Engineer: The target is the thioesterase putative domain-containing protein from Poribacteria bacterium.

Target sequence: MTVEHVIGFCFQGMLDYIQQFIDQEIPIARKMGIKVNSYLPTRIALDIPLQANRNHLHTAFGGSIYSGLVLTGCCLLIGNLRANDLAGDVVIQRGEVEYYKPINDDFEVVCALVDMAQISSFLDRFARKGKAEIMLNSTIRVRNELLAEFTGKYVVLANH

Starting minibinder: SKKEMRLTAPKLIDMIVDALKKVKDEDLSEELIDLAKKLSEIFNALFAGTATKKTLKDGVKYIKQARKALKKAKKEIEEQEANN

Predicted structure:
């Protein structure tokens, strides 16, 4: 019994919140079939089906991979903002992706931080100034093999 | 307070998950898993707005237990690293 499996049912309310946000506010992500798999303050996983995101070679379309990588970091921030009763608009300012190998099955995108201090600092800066930036890393792995890697600069701005 | 507990439980759960990746003591691992589940129930009730007086009372207890268990986990991990 894995740690992630046992704890994967934690935060059901947060999982539902993030999924509802995607389905209601990001129509293209709903059409891609993106599902929130798990959430922790320092990491989030999204599941993306291959079928809706195939290219002509029956592997994952590079644009869908990039969109999934970007969105996963957005969702981590959205979850942390909600958990801390903060309201903000998450935008990406810059992103870089490396495609290492074709993805030929349903895939999972993971955005993870090294430790809690990174997200706590970001939330504190946002709460104090109404704006904060953070660098996030997202990856796609299948059987522990790294298939794609992403680094993004995200900005959160106070809502109107 | 309800707000403090709603903010604290997720942080402790995250720390428990990280600790479980390194802890080898089976009894401590089982304790951490149990605490993570209990803290999750507390958080979900607070997040949904369905927390009761019992929820809050249990939450205080589980947070205290989780901090103690995480301290034990940190000590074990440090001993592992010192011993290689």
């Amino acid at each position: 019994m894995t740690v992630e499996h046992v704890i994967g049912f934690c935060f059901q309310g947060m999982l539902d919140y993030i999924q509802q946000f995607i389905d209601q506010e990001i129509p293209i992500a709903r059409k891609m079939g993106i599902k929130v798999n798990s959430y922790l303050p320092t990491r989030i996983a999204l599941d993306i089906p291959l079928q809706a995101n195939r290219n002509h070679l029956h592997t994952a379309f590079g644009g869908s991979i990039y969109s999934g990588l970007v969105l996963t970091g957005c969702c981590l921030l959205i979850g942390n903002l909600r958990a801390n009763d903060l309201a903000g608009d998450v935008v990406i300012q810059r992103g870089e992706v490396e495609y290492y190998k074709p993805i030929n099955d349903d895939f999972e995108v993971v955005c993870a931080l090294v430790d809690m201090a990174q997200i706590s600092s970001f939330l504190d800066r946002f709460a104090r100034k109404g704006k904060a930036e953070i660098m996030l890393n997202s990856t796609i792995r299948v059987r522990n093999e790294l298939l794609a890697e992403f680094t993004g600069k995200y900005v959160v701005l106070a809502n109107h | 307070s309800k707000k403090e507990m709603r903010l604290t439980a997720p942080k402790l759960i995250d720390m428990i998950v990280d600790a479980l990746k390194k802890v080898k003591d089976e009894d401590l691992s089982e304790e951490l898993i149990d605490l993570a589940k209990k803290l999750s129930e507390i958080f979900n009730a607070l997040f949904a707005g369905t927390a009761t007086k019992k929820t809050l009372k249990d939450g205080v207890k589980y947070i205290k237990q989780a901090r103690k268990a995480l301290k034990k986990a940190k000590k074990e991990i440090e001993e592992q690293e010192a011993n290689n």

Analyst: All structures and binding effects discussed here are predictions, not measurements.

Engineer: Binder D14 lies against target L40, P41, T42 and M116, and hydrogen-bonds to T42's backbone and side chain. Is binding preserved, improved or reduced following D14W?

Analyst: Greatly reduced, the prediction says, so the starting design stays as our reference. The mutant has no reliable placement on the target. Tryptophan probably sacrifices the hydrogen bonds and crowds the site.

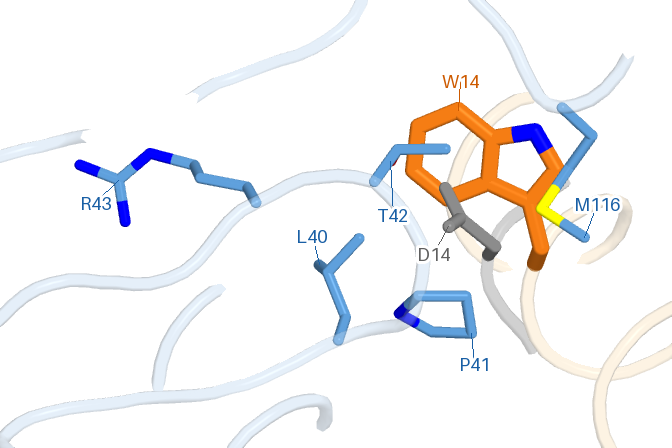
D14W beside target L40, P41, T42 and M116, with the old side chain gray, the new one orange and target residues blue. Each close-up shows one of several predicted models, with close polar atoms joined by dashes; the text counts only contacts that most of the models share.

Engineer: Binder F47 touches target G13, M14, Y17 and R82. What does F47A do to the strength of the complex?

Analyst: It is predicted to weaken it severely, leaving the bound arrangement uncertain. Alanine's lone methyl group presumably cannot cover the surface that the ring buries.

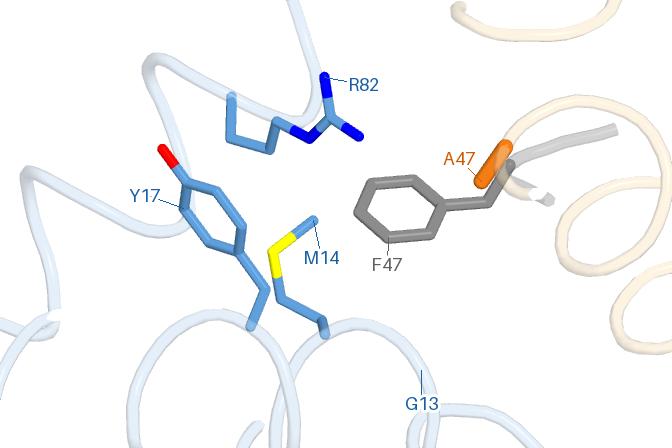
F47A near target G13, M14, Y17 and R82.

Engineer: On the binder's first helix, K11 meets target M116, while I13 meets target C10 and F11. Does K11A+I13L outperform the reference?

Analyst: No, its predicted binding falls far short, and no dependable complex emerges. Shortening the lysine may remove a contact, and leucine's different branching may fit the target loop poorly, but I cannot separate the effects.

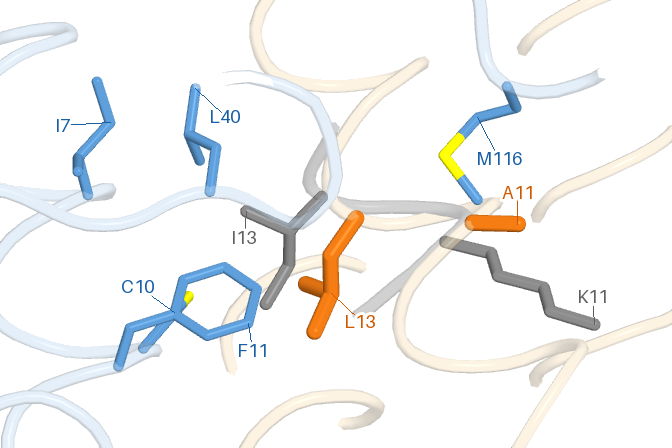
K11A+I13L with target I7, C10, F11, L40 and M116.

Engineer: Back to binder D14, the hydrogen-bonding partner of target T42. What is the impact of D14Y on binding strength?

Analyst: Computed binding strength decreases, and the new contacts are uncertain. Like tryptophan, tyrosine brings a rigid aromatic ring that probably cannot reproduce aspartate's hydrogen bonds to this loop, despite its hydroxyl.

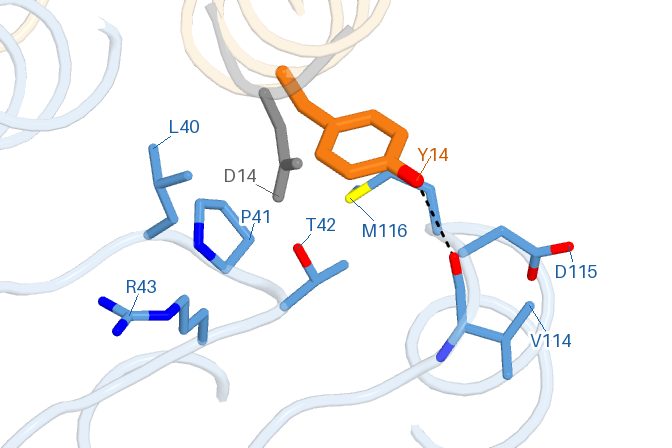
D14Y among target L40, P41, T42, R43 and M116.

Engineer: Binder V17 rests on target I7 and L40, and binder F43 on target F11. Does V17M+F43Q weaken binding?

Analyst: Yes, a large loss is predicted, with no well-defined complex. Methionine may be too long for valine's place, and glutamine puts a polar amide where two aromatic residues met. Either could be responsible.

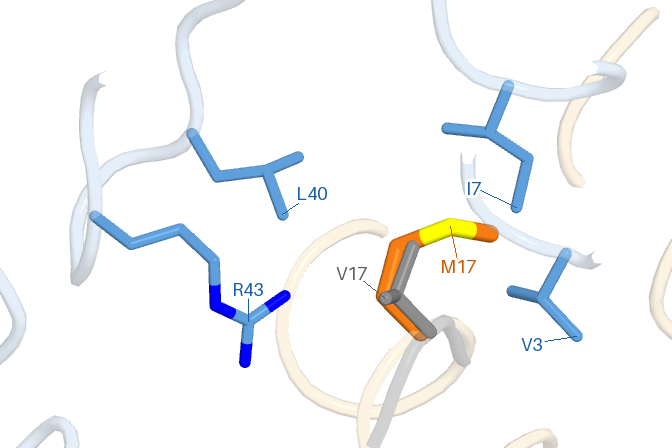
V17M, with the mutant overlaid on the reference's pose, near target V3, I7, L40 and R43.

Engineer: V17F+F43V alters those same contacts with target I7, L40 and F11. Is binding preserved, improved or reduced?

Analyst: Sharply reduced in the prediction, and the binder's position is unresolved. Both side chains remain hydrophobic, which suggests that shape matters too: a ring could crowd binder position 17, or valine could leave a gap at 43.

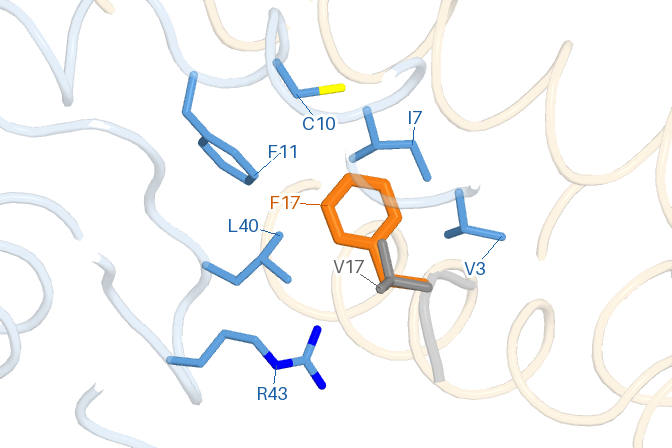
V17F, superimposed on the reference's pose, with target I7, C10, F11 and L40.

Engineer: Binder N44, on the second helix, hydrogen-bonds to the backbone of target Q12 and G13. What does N44D do to the complex?

Analyst: It is predicted to strengthen it, and this mutant becomes the reference. D44 keeps only the G13 bond, but a negative charge may suit the backbone NH groups at the start of that target helix. Elsewhere, binder R6 gains a hydrogen bond to target R82's backbone, and binder K21 replaces L20 against target V3.

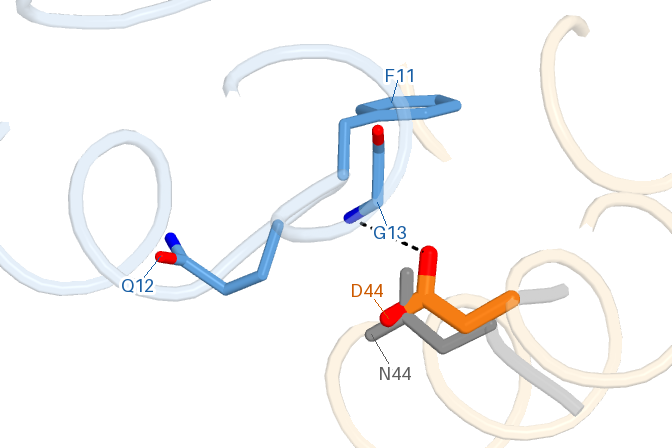
N44D beside target F11, Q12 and G13.

Engineer: Binder K37 leans on target F9. Is it correct that K37M outperforms the new reference?

Analyst: Correct, its modelled binding is stronger, so K37M is carried forward. Methionine keeps target F9 and adds target M1. A flexible, uncharged chain likely suits these nonpolar neighbors better than lysine does.

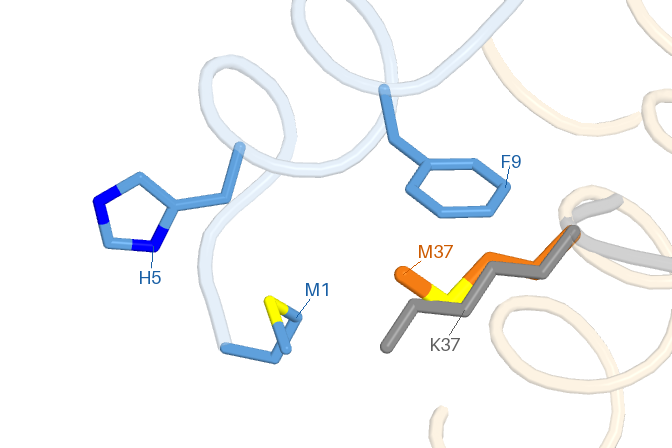
K37M with target M1, H5 and F9.

Engineer: Binder E41 also touches target F9, while binder F43 touches target F11. How does E41K+F43M affect binding strength?

Analyst: Predicted strength decreases steeply, and the complex is too uncertain to read contacts from. The charge reversal, the loss of the aromatic ring, or both could be the cause.

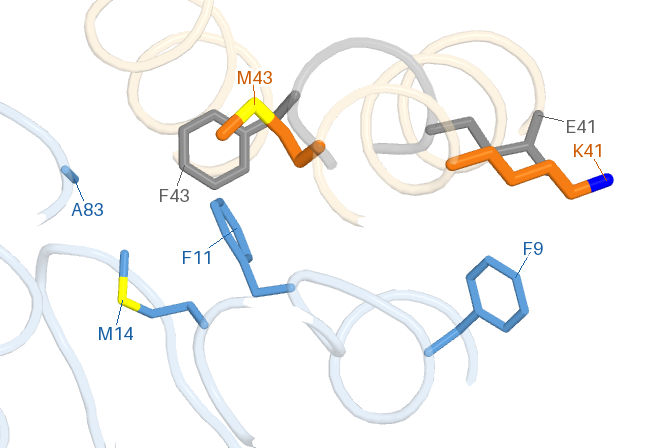
E41K+F43M near target F9, F11, M14 and A83.

Engineer: Binder I33 sits against target M1 and V6. Does I33A weaken binding?

Analyst: No, it is expected to strengthen it, and I33A joins the reference. Alanine retains target M1, while binder L20 takes over the contact with target V6. The smaller side chain may let the binder settle more comfortably against the target's first helix.

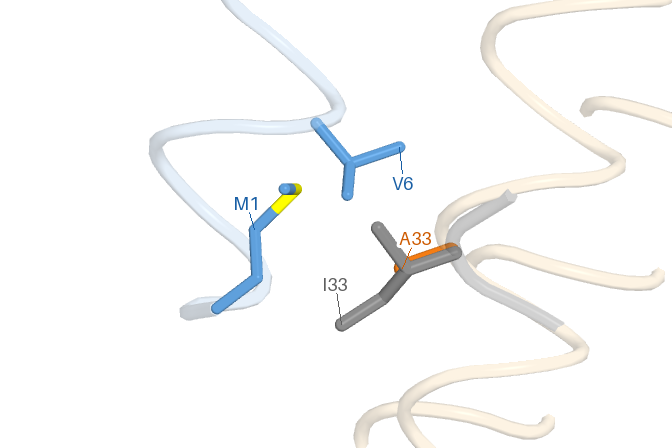
I33A beside target M1 and V6.

Engineer: Binder P10 now contacts only target F11. Is binding preserved, improved or reduced following P10M?

Analyst: Preserved, by prediction, so the reference keeps proline. Methionine reaches target F11, P41 and A83, binder K3 hydrogen-bonds to target N84's backbone, and binder S40 meets target F9. However, binder D14 loses its bond to target T42's backbone, which may cancel those gains.

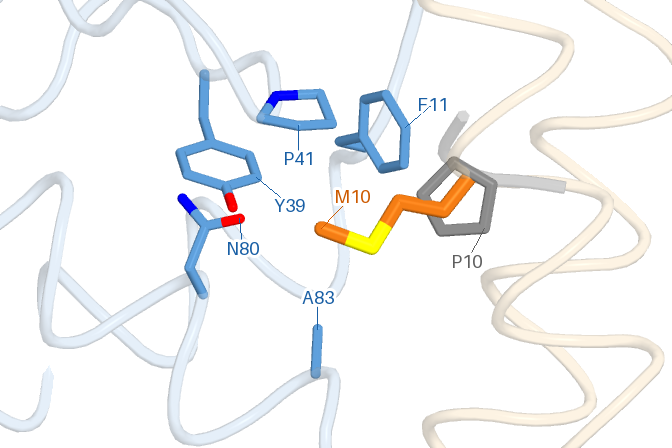
P10M among target F11, Y39, P41, N80 and A83.

Engineer: Binder A36 just grazes target V6 and C10, and binder D44 bonds to target G13's backbone. What does A36E+D44L do to the strength of the complex?

Analyst: It weakens the modelled complex greatly, and no convincing arrangement remains. Leucine's side chain cannot hydrogen-bond, and glutamate may push a charge into a tight nonpolar spot. Their shares of the loss are unknown.

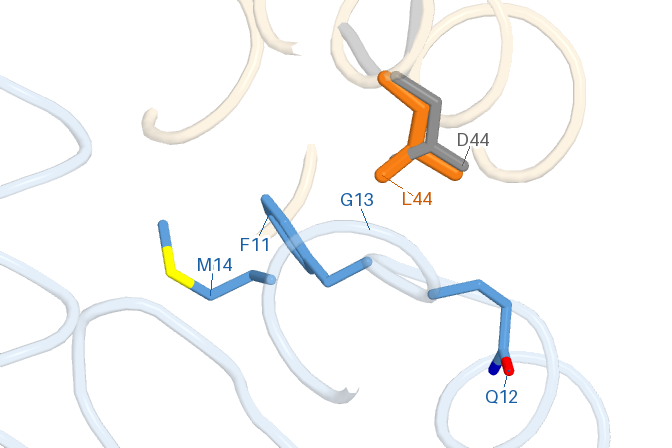
D44L, with the mutant placed on the reference's pose, near target F11, Q12, G13 and M14.

Engineer: Binder P10 touches target F11, and binder F47 covers target G13, M14, Y17 and R82. Does P10M+F47L outperform the reference?

Analyst: No, predicted binding is on par, and neither substitution is kept. Binder M10 again adds target P41 and A83, and the bond to target T42's backbone again disappears. Binder L47 gives up target G13 and Y17 but retains M14 and R82, hydrogen-bonding to the latter through its own backbone. Leucine apparently supplies bulk that alanine lacks, at least alongside P10M.

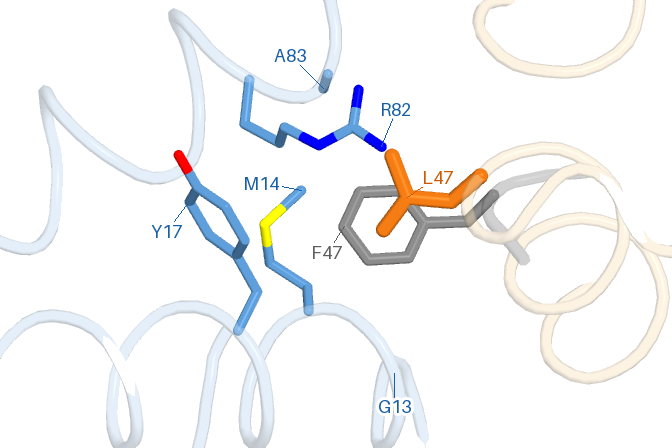
F47L with target G13, M14, Y17, R82 and A83.

Engineer: Take binder D44 alone, with its bond to target G13. What is the impact of D44S?

Analyst: Computed binding strength drops a long way. Serine makes no consistent contact with the target. It is probably too short to reach the backbone that both aspartate and asparagine engage.

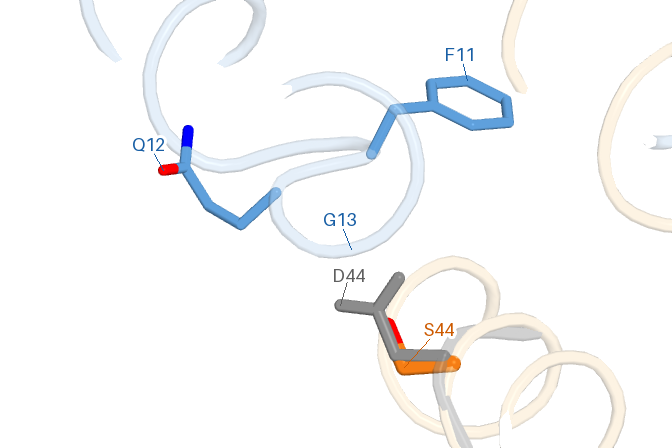
D44S beside target F11, Q12 and G13.

Engineer: Binder F43 and D44 engage target F11 and G13, respectively. Does F43I+D44Q weaken binding?

Analyst: Yes, predicted binding is far weaker, with no trustworthy placement. Isoleucine may match the target's ring poorly, while glutamine is neutral and perhaps too long for the backbone bond. I cannot assign the loss to either alone.

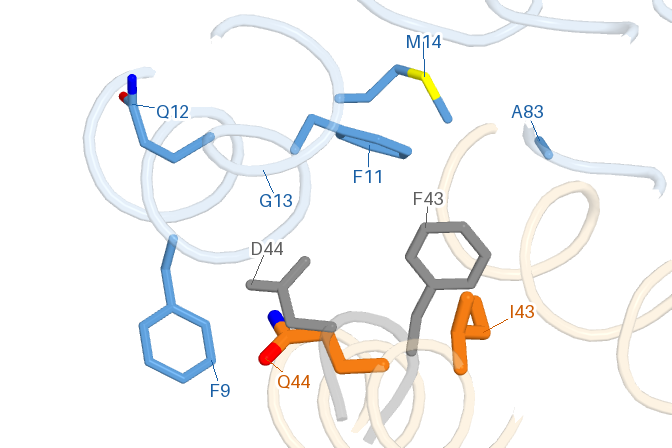
F43I+D44Q near target F11, Q12, G13 and M14.

Engineer: Binder D14 currently touches target P41, T42 and M116, with both hydrogen bonds to T42, and binder F43 touches target F11. Is binding preserved, improved or reduced following D14Q+F43W?

Analyst: Improved in the prediction, so both substitutions enter the reference. Glutamine keeps aspartate's contacts and bonds and also reaches target L40, while tryptophan spans target F11 and M14. Each plausibly extends an existing interaction, though this pair alone cannot divide the credit.

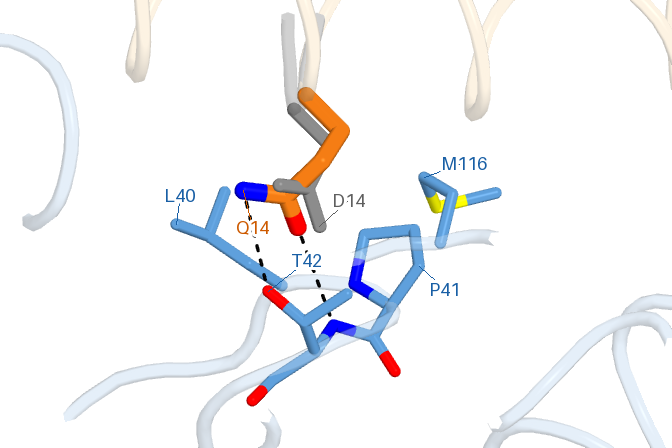
D14Q with target L40, P41, T42 and M116.

Engineer: Binder Q14 thus lies against target L40, P41, T42 and M116. What does Q14D do to the complex, with binder W43 retained?

Analyst: It is predicted to weaken it, so glutamine stays. Aspartate now touches only target T42, keeping the side-chain hydrogen bond but losing the backbone one. Glutamine's extra reach seems to matter in this setting. Whether tryptophan helps by itself remains open.

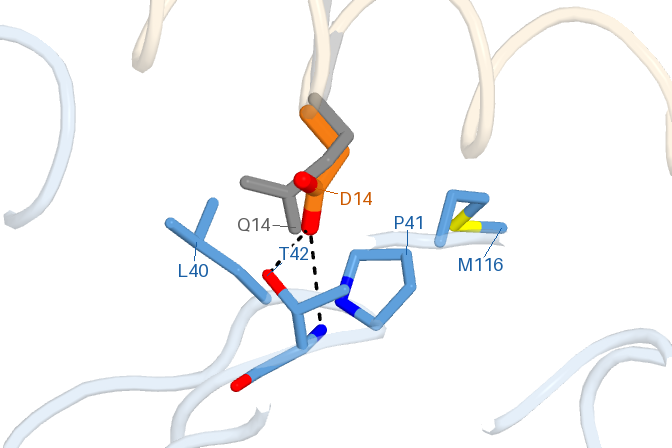
Q14D beside target L40, P41, T42 and M116.

Engineer: Which design comes out best overall?

Analyst: The one carrying D14Q+I33A+K37M+F43W+N44D. It is predicted to bind far better than the starting design, with a confidently modelled interface.

Final sequence: SKKEMRLTAPKLIQMIVDALKKVKDEDLSEELADLAMKLSEIWDALFAGTATKKTLKDGVKYIKQARKALKKAKKEIEEQEANN

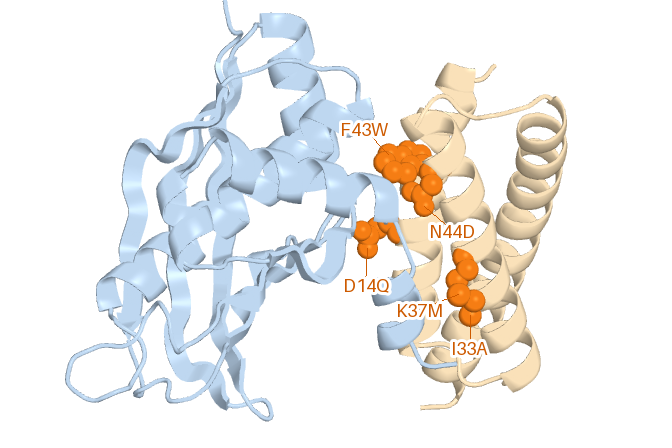
The whole final complex, with the target pale blue, the binder pale orange and side chains that differ from the start as orange spheres.

Engineer: What does this target want from a binder?

Analyst: The predictions favor two polar anchors of suitable length: glutamine at binder position 14, bonding to target T42, and aspartate at binder position 44, bonding to target G13's backbone.

Around them, they favor well-fitted hydrophobic side chains. On the binder, that means an aromatic residue at 43 against target F11, and phenylalanine or possibly leucine at 47 against target M14 and R82. Near the target's N terminus, methionine suits binder position 37 and alanine suits 33. Binder I13 and V17 are worth keeping, although the evidence for them, as for 43, comes only from paired substitutions.

They argue against aromatic rings at binder position 14, serine at 44 and alanine at 47. Extra contacts alone, as with P10M, need not improve predicted binding, perhaps because they can cost an anchor one of its hydrogen bonds.